The target was the BppU N-terminal domain-containing protein.

Target sequence: MSNFVFKRGDTFNLNLQLVDMDDALQYPANDVRRAIDLTGYTFTSQVKTLDGTAVATLTCAVLNQSTQKGWLNVKSEASTAAWPLGLCQMDIKAVVSGTTQHTETLTFQVIDGVTA

Starting antibody Fv, numbered sequentially along each chain: VH: QVQLVESGGGVVRPGRSLRLSCAASGFQFSRFEMNWVRQAPGKGLEWVAYISYSGRLKYYRDSVKGRFTISRDDSKNTLYLQMNSLRTEDTAVYYCARGGESLGGLLIRLYDDVVWGLGTTVTVSS VL: DIVMTQSPLSLSVTPGEPASISCRSSQSLGYDDDFAFLDWYLQKPGHSPQLLIYLASNRLLGVPDRFSGSGSGTEYTLKISRVEAEDVGVYYCMQDLQIPYTFGQGTKLEIK

This is the structural model for those sequences.
């Protein structure tokens, strides 16, 4: 299954790490020694329906770069209880030194939970 | 929708070769690192091989080094595992799995992006 | 290679009761920070593995909150506060700190 299911009202919280993919480095891509200092990066993120209707602006927080180098937290500070049912999408926009890039789009299905 | 579909499994005798394919759809395949993981009948999971998004960085578990080759063809959105000199202990279900995403030469380890295929069965017996 | 050791290897639980699975690594799964590269997978009967918990304690989006992970260094635990019928399957811990990536032997969870 390619899309995950998200129960609205739950916490929407992601942790990700940026690492250097220079092939000349002898470490695997996931090795912490490749971690990138995120100082100077600006991150933004939004959730929208598939047709582009705004759902939420997510808070992007760069973690302590001396102890959690390369780590970024992306979360909804606001309640997700009012998110529309059905397919939603998000990505993360990164800006550094005037260069703008977007991650691949993450698509997920918003449903109601059983327990209120 | 994101999907990974493995194929190319079968029944072969020891010493023979097979080529597994993993067809990717619903995402930009060329941006992702990929892995092969296997599971022998009634046994646990075992990582087999890794390939970076560029295809230039490859790693293998020791028991398959020199016999297996991981590769990718981004024009066909397909991951491969060439398996030579097959042994009975290579008998397993083989899964492909999507890993982290490349963003301008940087890898992003977003675990919510992890996707596994359905698996293809390889049986090596005399 | 980092050896991952799970216990128990089999667990039979009455629905609604808690379950706990331990995973021990042959070396620390964190460098000099708070994160540990320890993941938990569930493989339901007839299905491919699905990731539940990453970095020892972080639930994937969509994973029920009755699942929780904890631990650091070489000792890790997956807990299910109230087992449900859909929780049946084999649970694996896995380290992705360094190549070769390695899994525990698996813990089969069954309903009494």

All structures and binding effects described here were predicted by computation, and none was measured experimentally.

Think of the first mutant, VH E33D with VH R109K, as a downgrade to predicted binding. In the starting design, VH R109 of CDR-H3 formed a backbone-to-backbone hydrogen bond with target Q17 and rested against target N30, while VH E33 only grazed target A29. Both edits preserved charge, which suggested that side-chain length or shape mattered at one or both sites. The mutant could not be placed reliably on the target, and the starting design remained the incumbent.

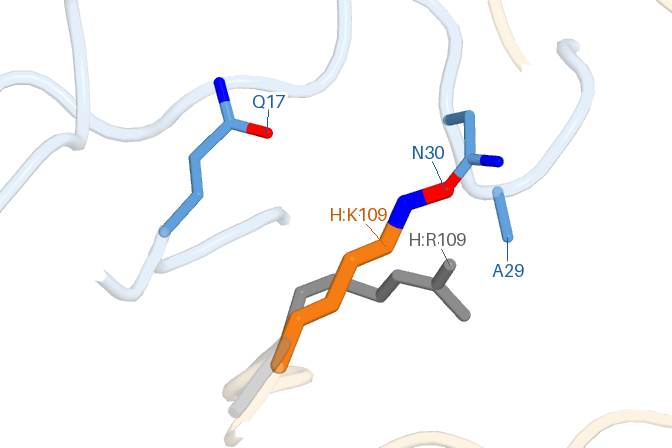
VH R109K near target Q17, A29 and N30, with the old side chain in gray, the new one in orange and target residues in blue. In every panel, a dashed line is a polar contact in that particular model; the text goes by what most predictions agree on, which may be fewer bonds.

The second mutant combined VH Y53F, E101R and L107I: predicted binding deteriorated sharply versus the incumbent. VH Y53 had touched target M21, and VH E101 had lain against target T103 and E104. VH L107 had paired its backbone with target V19 while fitting among target V19, M21 and A29. Isoleucine branches closer to the backbone and may have suited that site poorly, but without a dependable model of the complex, no single edit could be blamed.

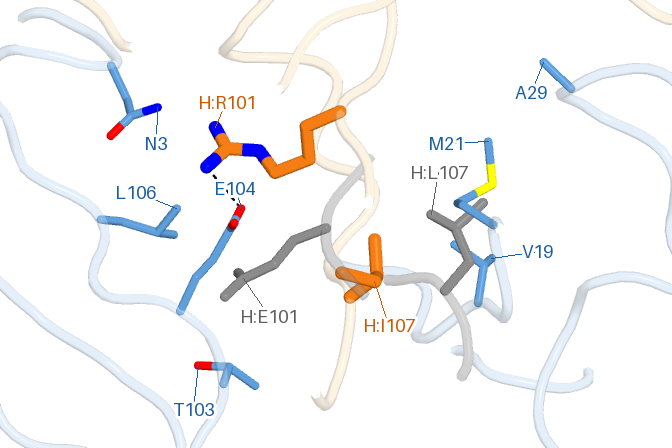
VH L107I and E101R with target V19, M21, A29, T103 and E104.

The mutant carrying VH G105R, VH L107Y and VL D33Q lost much of its predicted affinity. VH G105 had skirted target D20 and M21, and VL D33 had brushed target T67. Arginine in place of glycine and tyrosine in place of leucine both added bulk near target V19 to M21. Crowding was therefore plausible, although the new contacts could not be established.

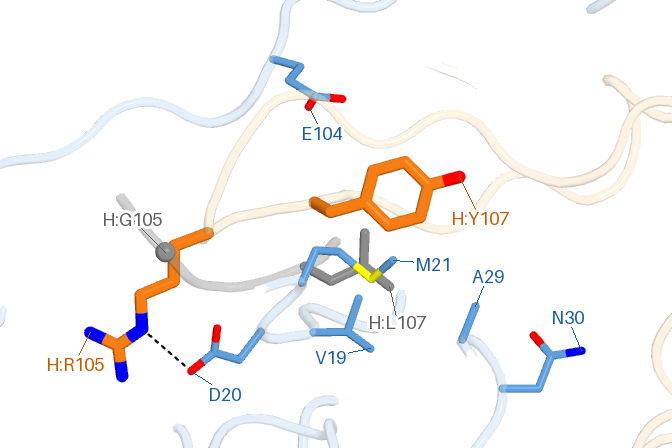
VH L107Y and G105R with target V19, D20, M21 and A29.

Together, VH L107Q, VL Y31I and VL D96R disfavored binding in the prediction. The first edit put a polar amide where leucine had met a nonpolar patch. The others replaced a ring lying on target V32 and reversed the charge of a residue whose backbone bonded to target N30. No trustworthy bound structure emerged to distinguish these effects, and the incumbent stayed.

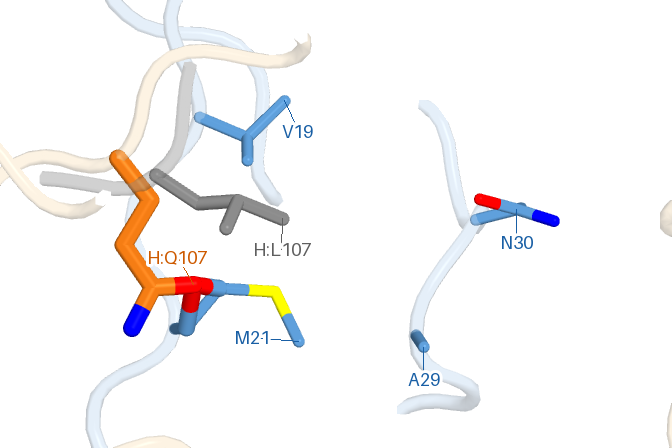
VH L107Q with target V19, M21, A29 and N30.

VH E101Q, when placed alone in the incumbent, shifted predicted binding very favorably. The glutamate had contacted target T103 and E104 and hydrogen-bonded to the latter's backbone, at the price of bringing negative charges close together. Glutamine, nearly the same size but neutral, kept those contacts, so relief of repulsion was the likely explanation. Elsewhere, VH V2, R31 and Y59 gained packing against target N3, E104 and A29, respectively. The earlier arginine had also removed the negative charge, but its companion edits obscured its own effect. The VH E101Q mutant became the incumbent.

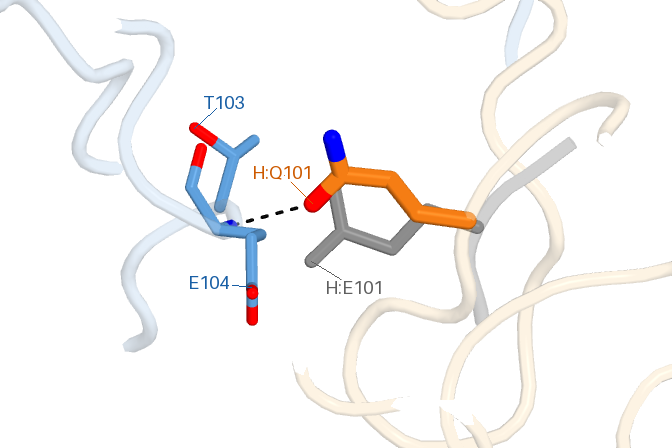
VH E101Q beside target T103 and E104.

A pair of edits, VH I108L in CDR-H3 and VL Y31V in CDR-L1, strengthened predicted binding. Each new residue kept its predecessor's partners: target L16 and L18 for VH L108, and target V32 for VL V31. Around them, VH L103 and L106 settled onto target L18, while VH V2, Y53 and L103 drew away from target N3, M21 and H102, respectively. Closer hydrophobic packing around target L18 may have outweighed those losses, though neither edit could be credited alone. Both were carried forward.

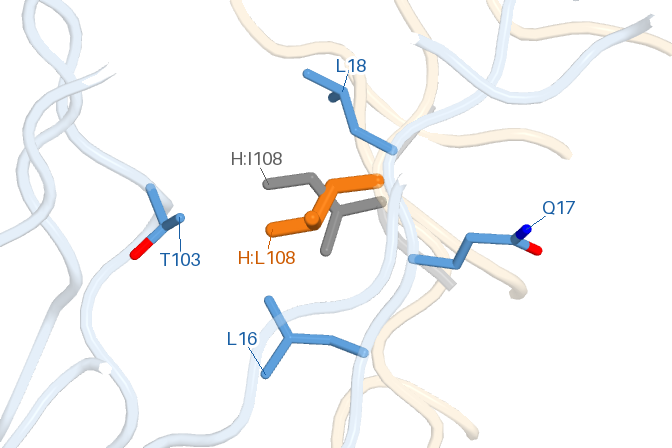
VH I108L with target L16, Q17, L18 and T103.

Think of VH L103S with VH V115F as a major downgrade to modelled binding. VH L103 had spanned target L18, Q101 and T103, whereas VH V115 had scarcely reached target M1. A small, polar serine probably could not fill the leucine's space, and the larger phenylalanine may have added strain. The mutant's placement was too uncertain to check either idea, and it was set aside.

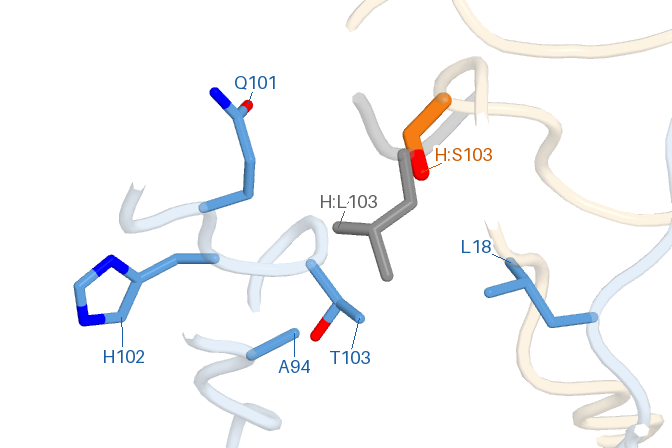
VH L103S, laid onto the earlier design's pose, with target L18, Q101 and T103.

Next came VH R56H, VH L108F and VL F35L: computed binding fell far below the incumbent's. VH H56 hydrogen-bonded to target D23 but lacked the arginine's salt bridge. VL L35 kept target W71 and gained target Q68, yet lost target N15 and L63. VH F108 retained target L16 and L18 and extended to target F43 and T103, while VH L103 and L106 lost touch with target L18. The ring may have gained its reach by displacing its neighbors, but the other edits offered equally plausible causes.

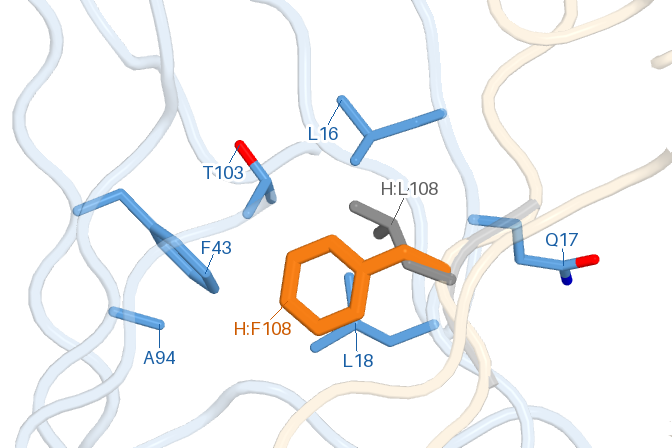
VH L108F with target L16, L18, F43 and T103.

The mutant with VH R31E, VL F35I and VL Y54K lost a great deal of predicted affinity. VH R31 had formed a salt bridge with target E104 and a hydrogen bond to the backbone of target H102, so glutamate there probably exchanged attraction for repulsion. The VL edits removed aromatic rings, F35 from target N15, L63 and W71, and Y54 from target N15. The resulting complex could not be modelled with confidence, and none of the edits was kept.

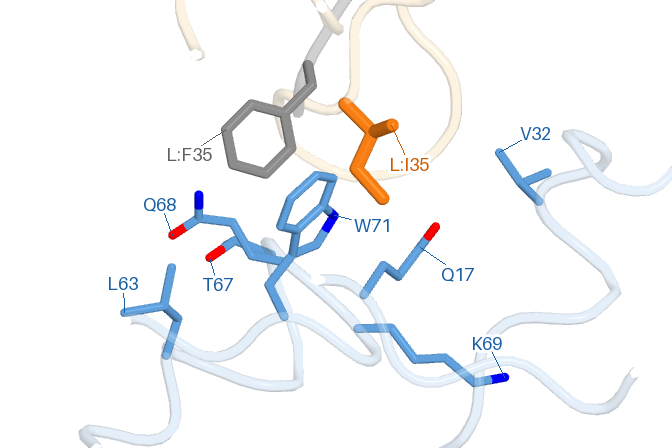
VL F35I with target L63, Q68 and W71.

Within the binding loops, VH L103H and VL D33N strongly disfavored predicted binding. VL D33 had made only glancing contact with target T67 and Q68, making the loss of leucine beside target L18 the more likely cause. Histidine, like serine before it, brought polarity to that site. Neither was tested alone or gave a reliable bound structure, so a preference for leucine remained an inference.

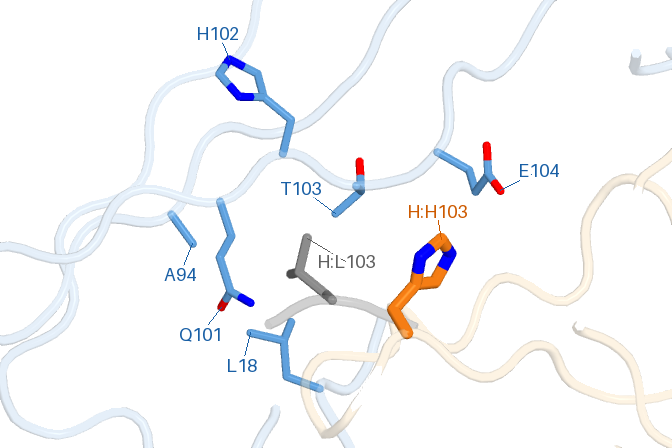
VH L103H with target L18, Q101, H102 and T103.

VH L107G, introduced by itself into the incumbent, shifted computed binding very unfavorably. The backbone hydrogen bond to target V19 survived, but the packing against target V19 and M21 vanished with the side chain. VH L103 and L106 also left target L18, and new contacts elsewhere, including VH Y53 with target M21, did not compensate. Backbone pairing was apparently insufficient: leucine probably both covered a nonpolar surface and steadied a loop that glycine left more flexible. The leucine was retained.

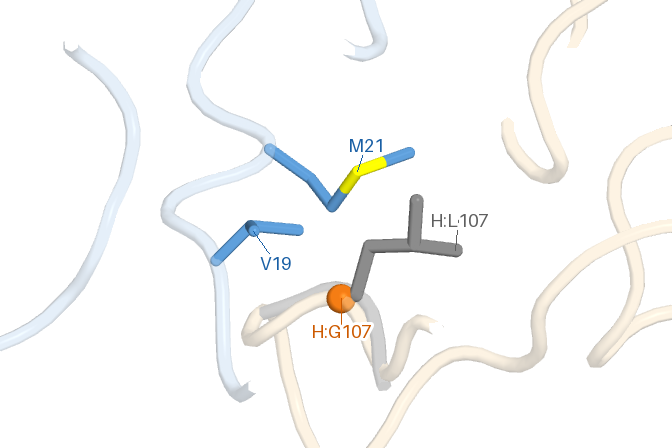
VH L107G beside target V19 and M21.

Edits in separate loops, VH Q28T, VH L110N and VL D32G, strengthened predicted binding. Where glutamine had only grazed target E104, VH T28 hydrogen-bonded to it through both backbone and side chain. VH R31 lost its packing against that residue but kept the salt bridge. VH N110 stayed against target L16 while giving up target L14, and VL G32 lost the aspartate's faint contact with target V32 and T67. The new hydrogen bonds may have outweighed the lost packing, but the contributions were not separated. All three edits entered the incumbent.

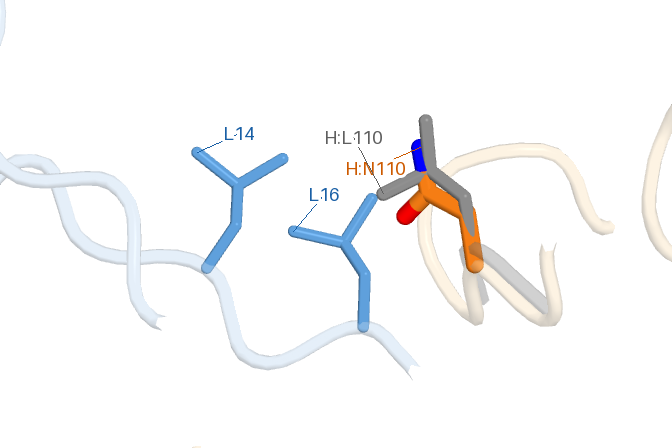
VH L110N beside target L14 and L16.

Think of VH L108I, VL D34G and VL L61S together as a severe downgrade to predicted binding. VL L61 had lain against a hydrophobic cluster of target F4, F12 and L14, of which serine retained only F4. VL G34 lost the aspartate's hydrogen bond to target W71 and its close contact with target Q68. VH I108 still met target L16 and L18, but VH L103 and L106 withdrew from target L18, mirroring the earlier mutant that had introduced VH L108. Any of these losses could have contributed, and the incumbent stood.

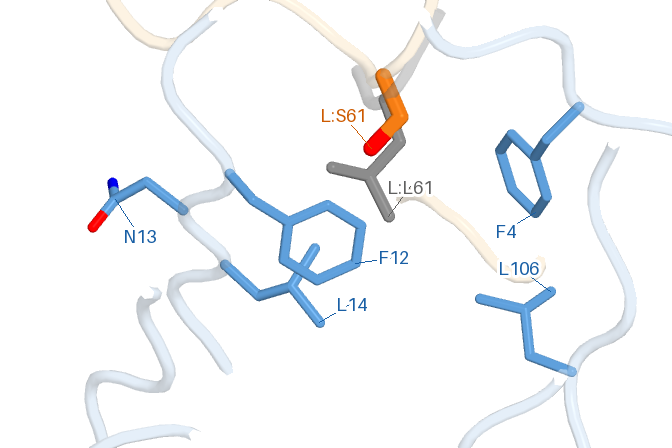
VL L61S with target F4, F12 and L14.

The framework edit VL Y54V disfavored binding in the model. Tyrosine had rested on target N15 and hydrogen-bonded to its backbone, whereas valine, shorter and without a hydroxyl, made no lasting contact. VH Y111 gained contact with target L14, L16 and M90 as VH D112 lost target L14, but this rearrangement apparently did not replace the tyrosine's contribution. The edit was not kept.

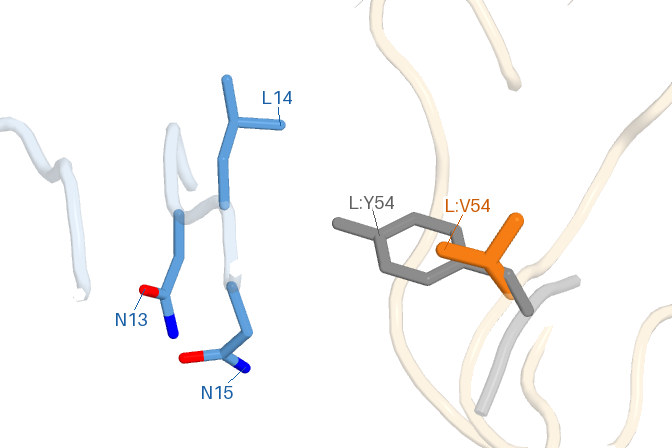
VL Y54V with target N13, L14 and N15.

The best design overall carried VH Q28T, E101Q, I108L and L110N with VL Y31V and D32G. It was predicted to bind far better than the starting design, and its interface was modelled with confidence.

Final sequence: VH: QVQLVESGGGVVRPGRSLRLSCAASGFTFSRFEMNWVRQAPGKGLEWVAYISYSGRLKYYRDSVKGRFTISRDDSKNTLYLQMNSLRTEDTAVYYCARGGQSLGGLLLRNYDDVVWGLGTTVTVSS VL: DIVMTQSPLSLSVTPGEPASISCRSSQSLGVGDDFAFLDWYLQKPGHSPQLLIYLASNRLLGVPDRFSGSGSGTEYTLKISRVEAEDVGVYYCMQDLQIPYTFGQGTKLEIK

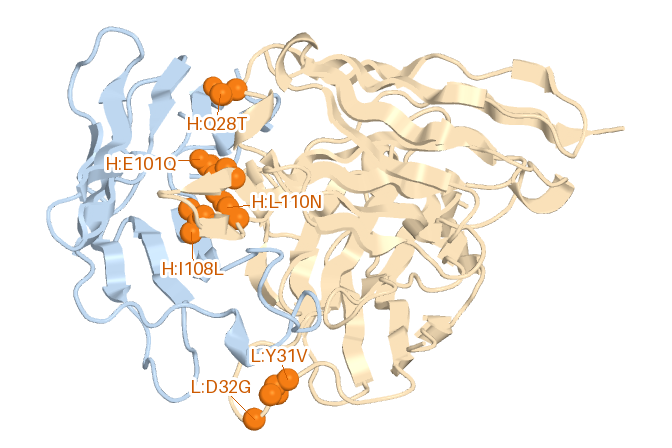
The whole final complex, with the target in pale blue, the binder in pale orange and side chains that differ from the start as orange spheres.

For this target, the predictions favored a CDR-H3 that paired its backbone with target V19 and Q17 through VH L107 and R109, and that covered target L16, L18, V19 and M21 with leucines at VH 103, 106, 107 and 108. Around target E104, they favored a neutral amide at VH 101, and the best design also had a small hydrogen-bonding residue at VH 28 and arginine at VH 31, with VH R56 answering target D23. On VL, the preferred designs kept tyrosine at 54 for target N15, aspartate at 34 and an aromatic ring at 35 for target W71, and leucine at 61 for target F4, F12 and L14.

The clearest things to avoid, each isolated by a single edit, were a negative charge at VH 101, loss of the side chain at VH 107 and a short aliphatic residue at VL 54. Combined edits argued more tentatively against polar residues at VH 103, aromatic bulk at VH 107 or 108, an acid at VH 31 and a small polar residue at VL 61.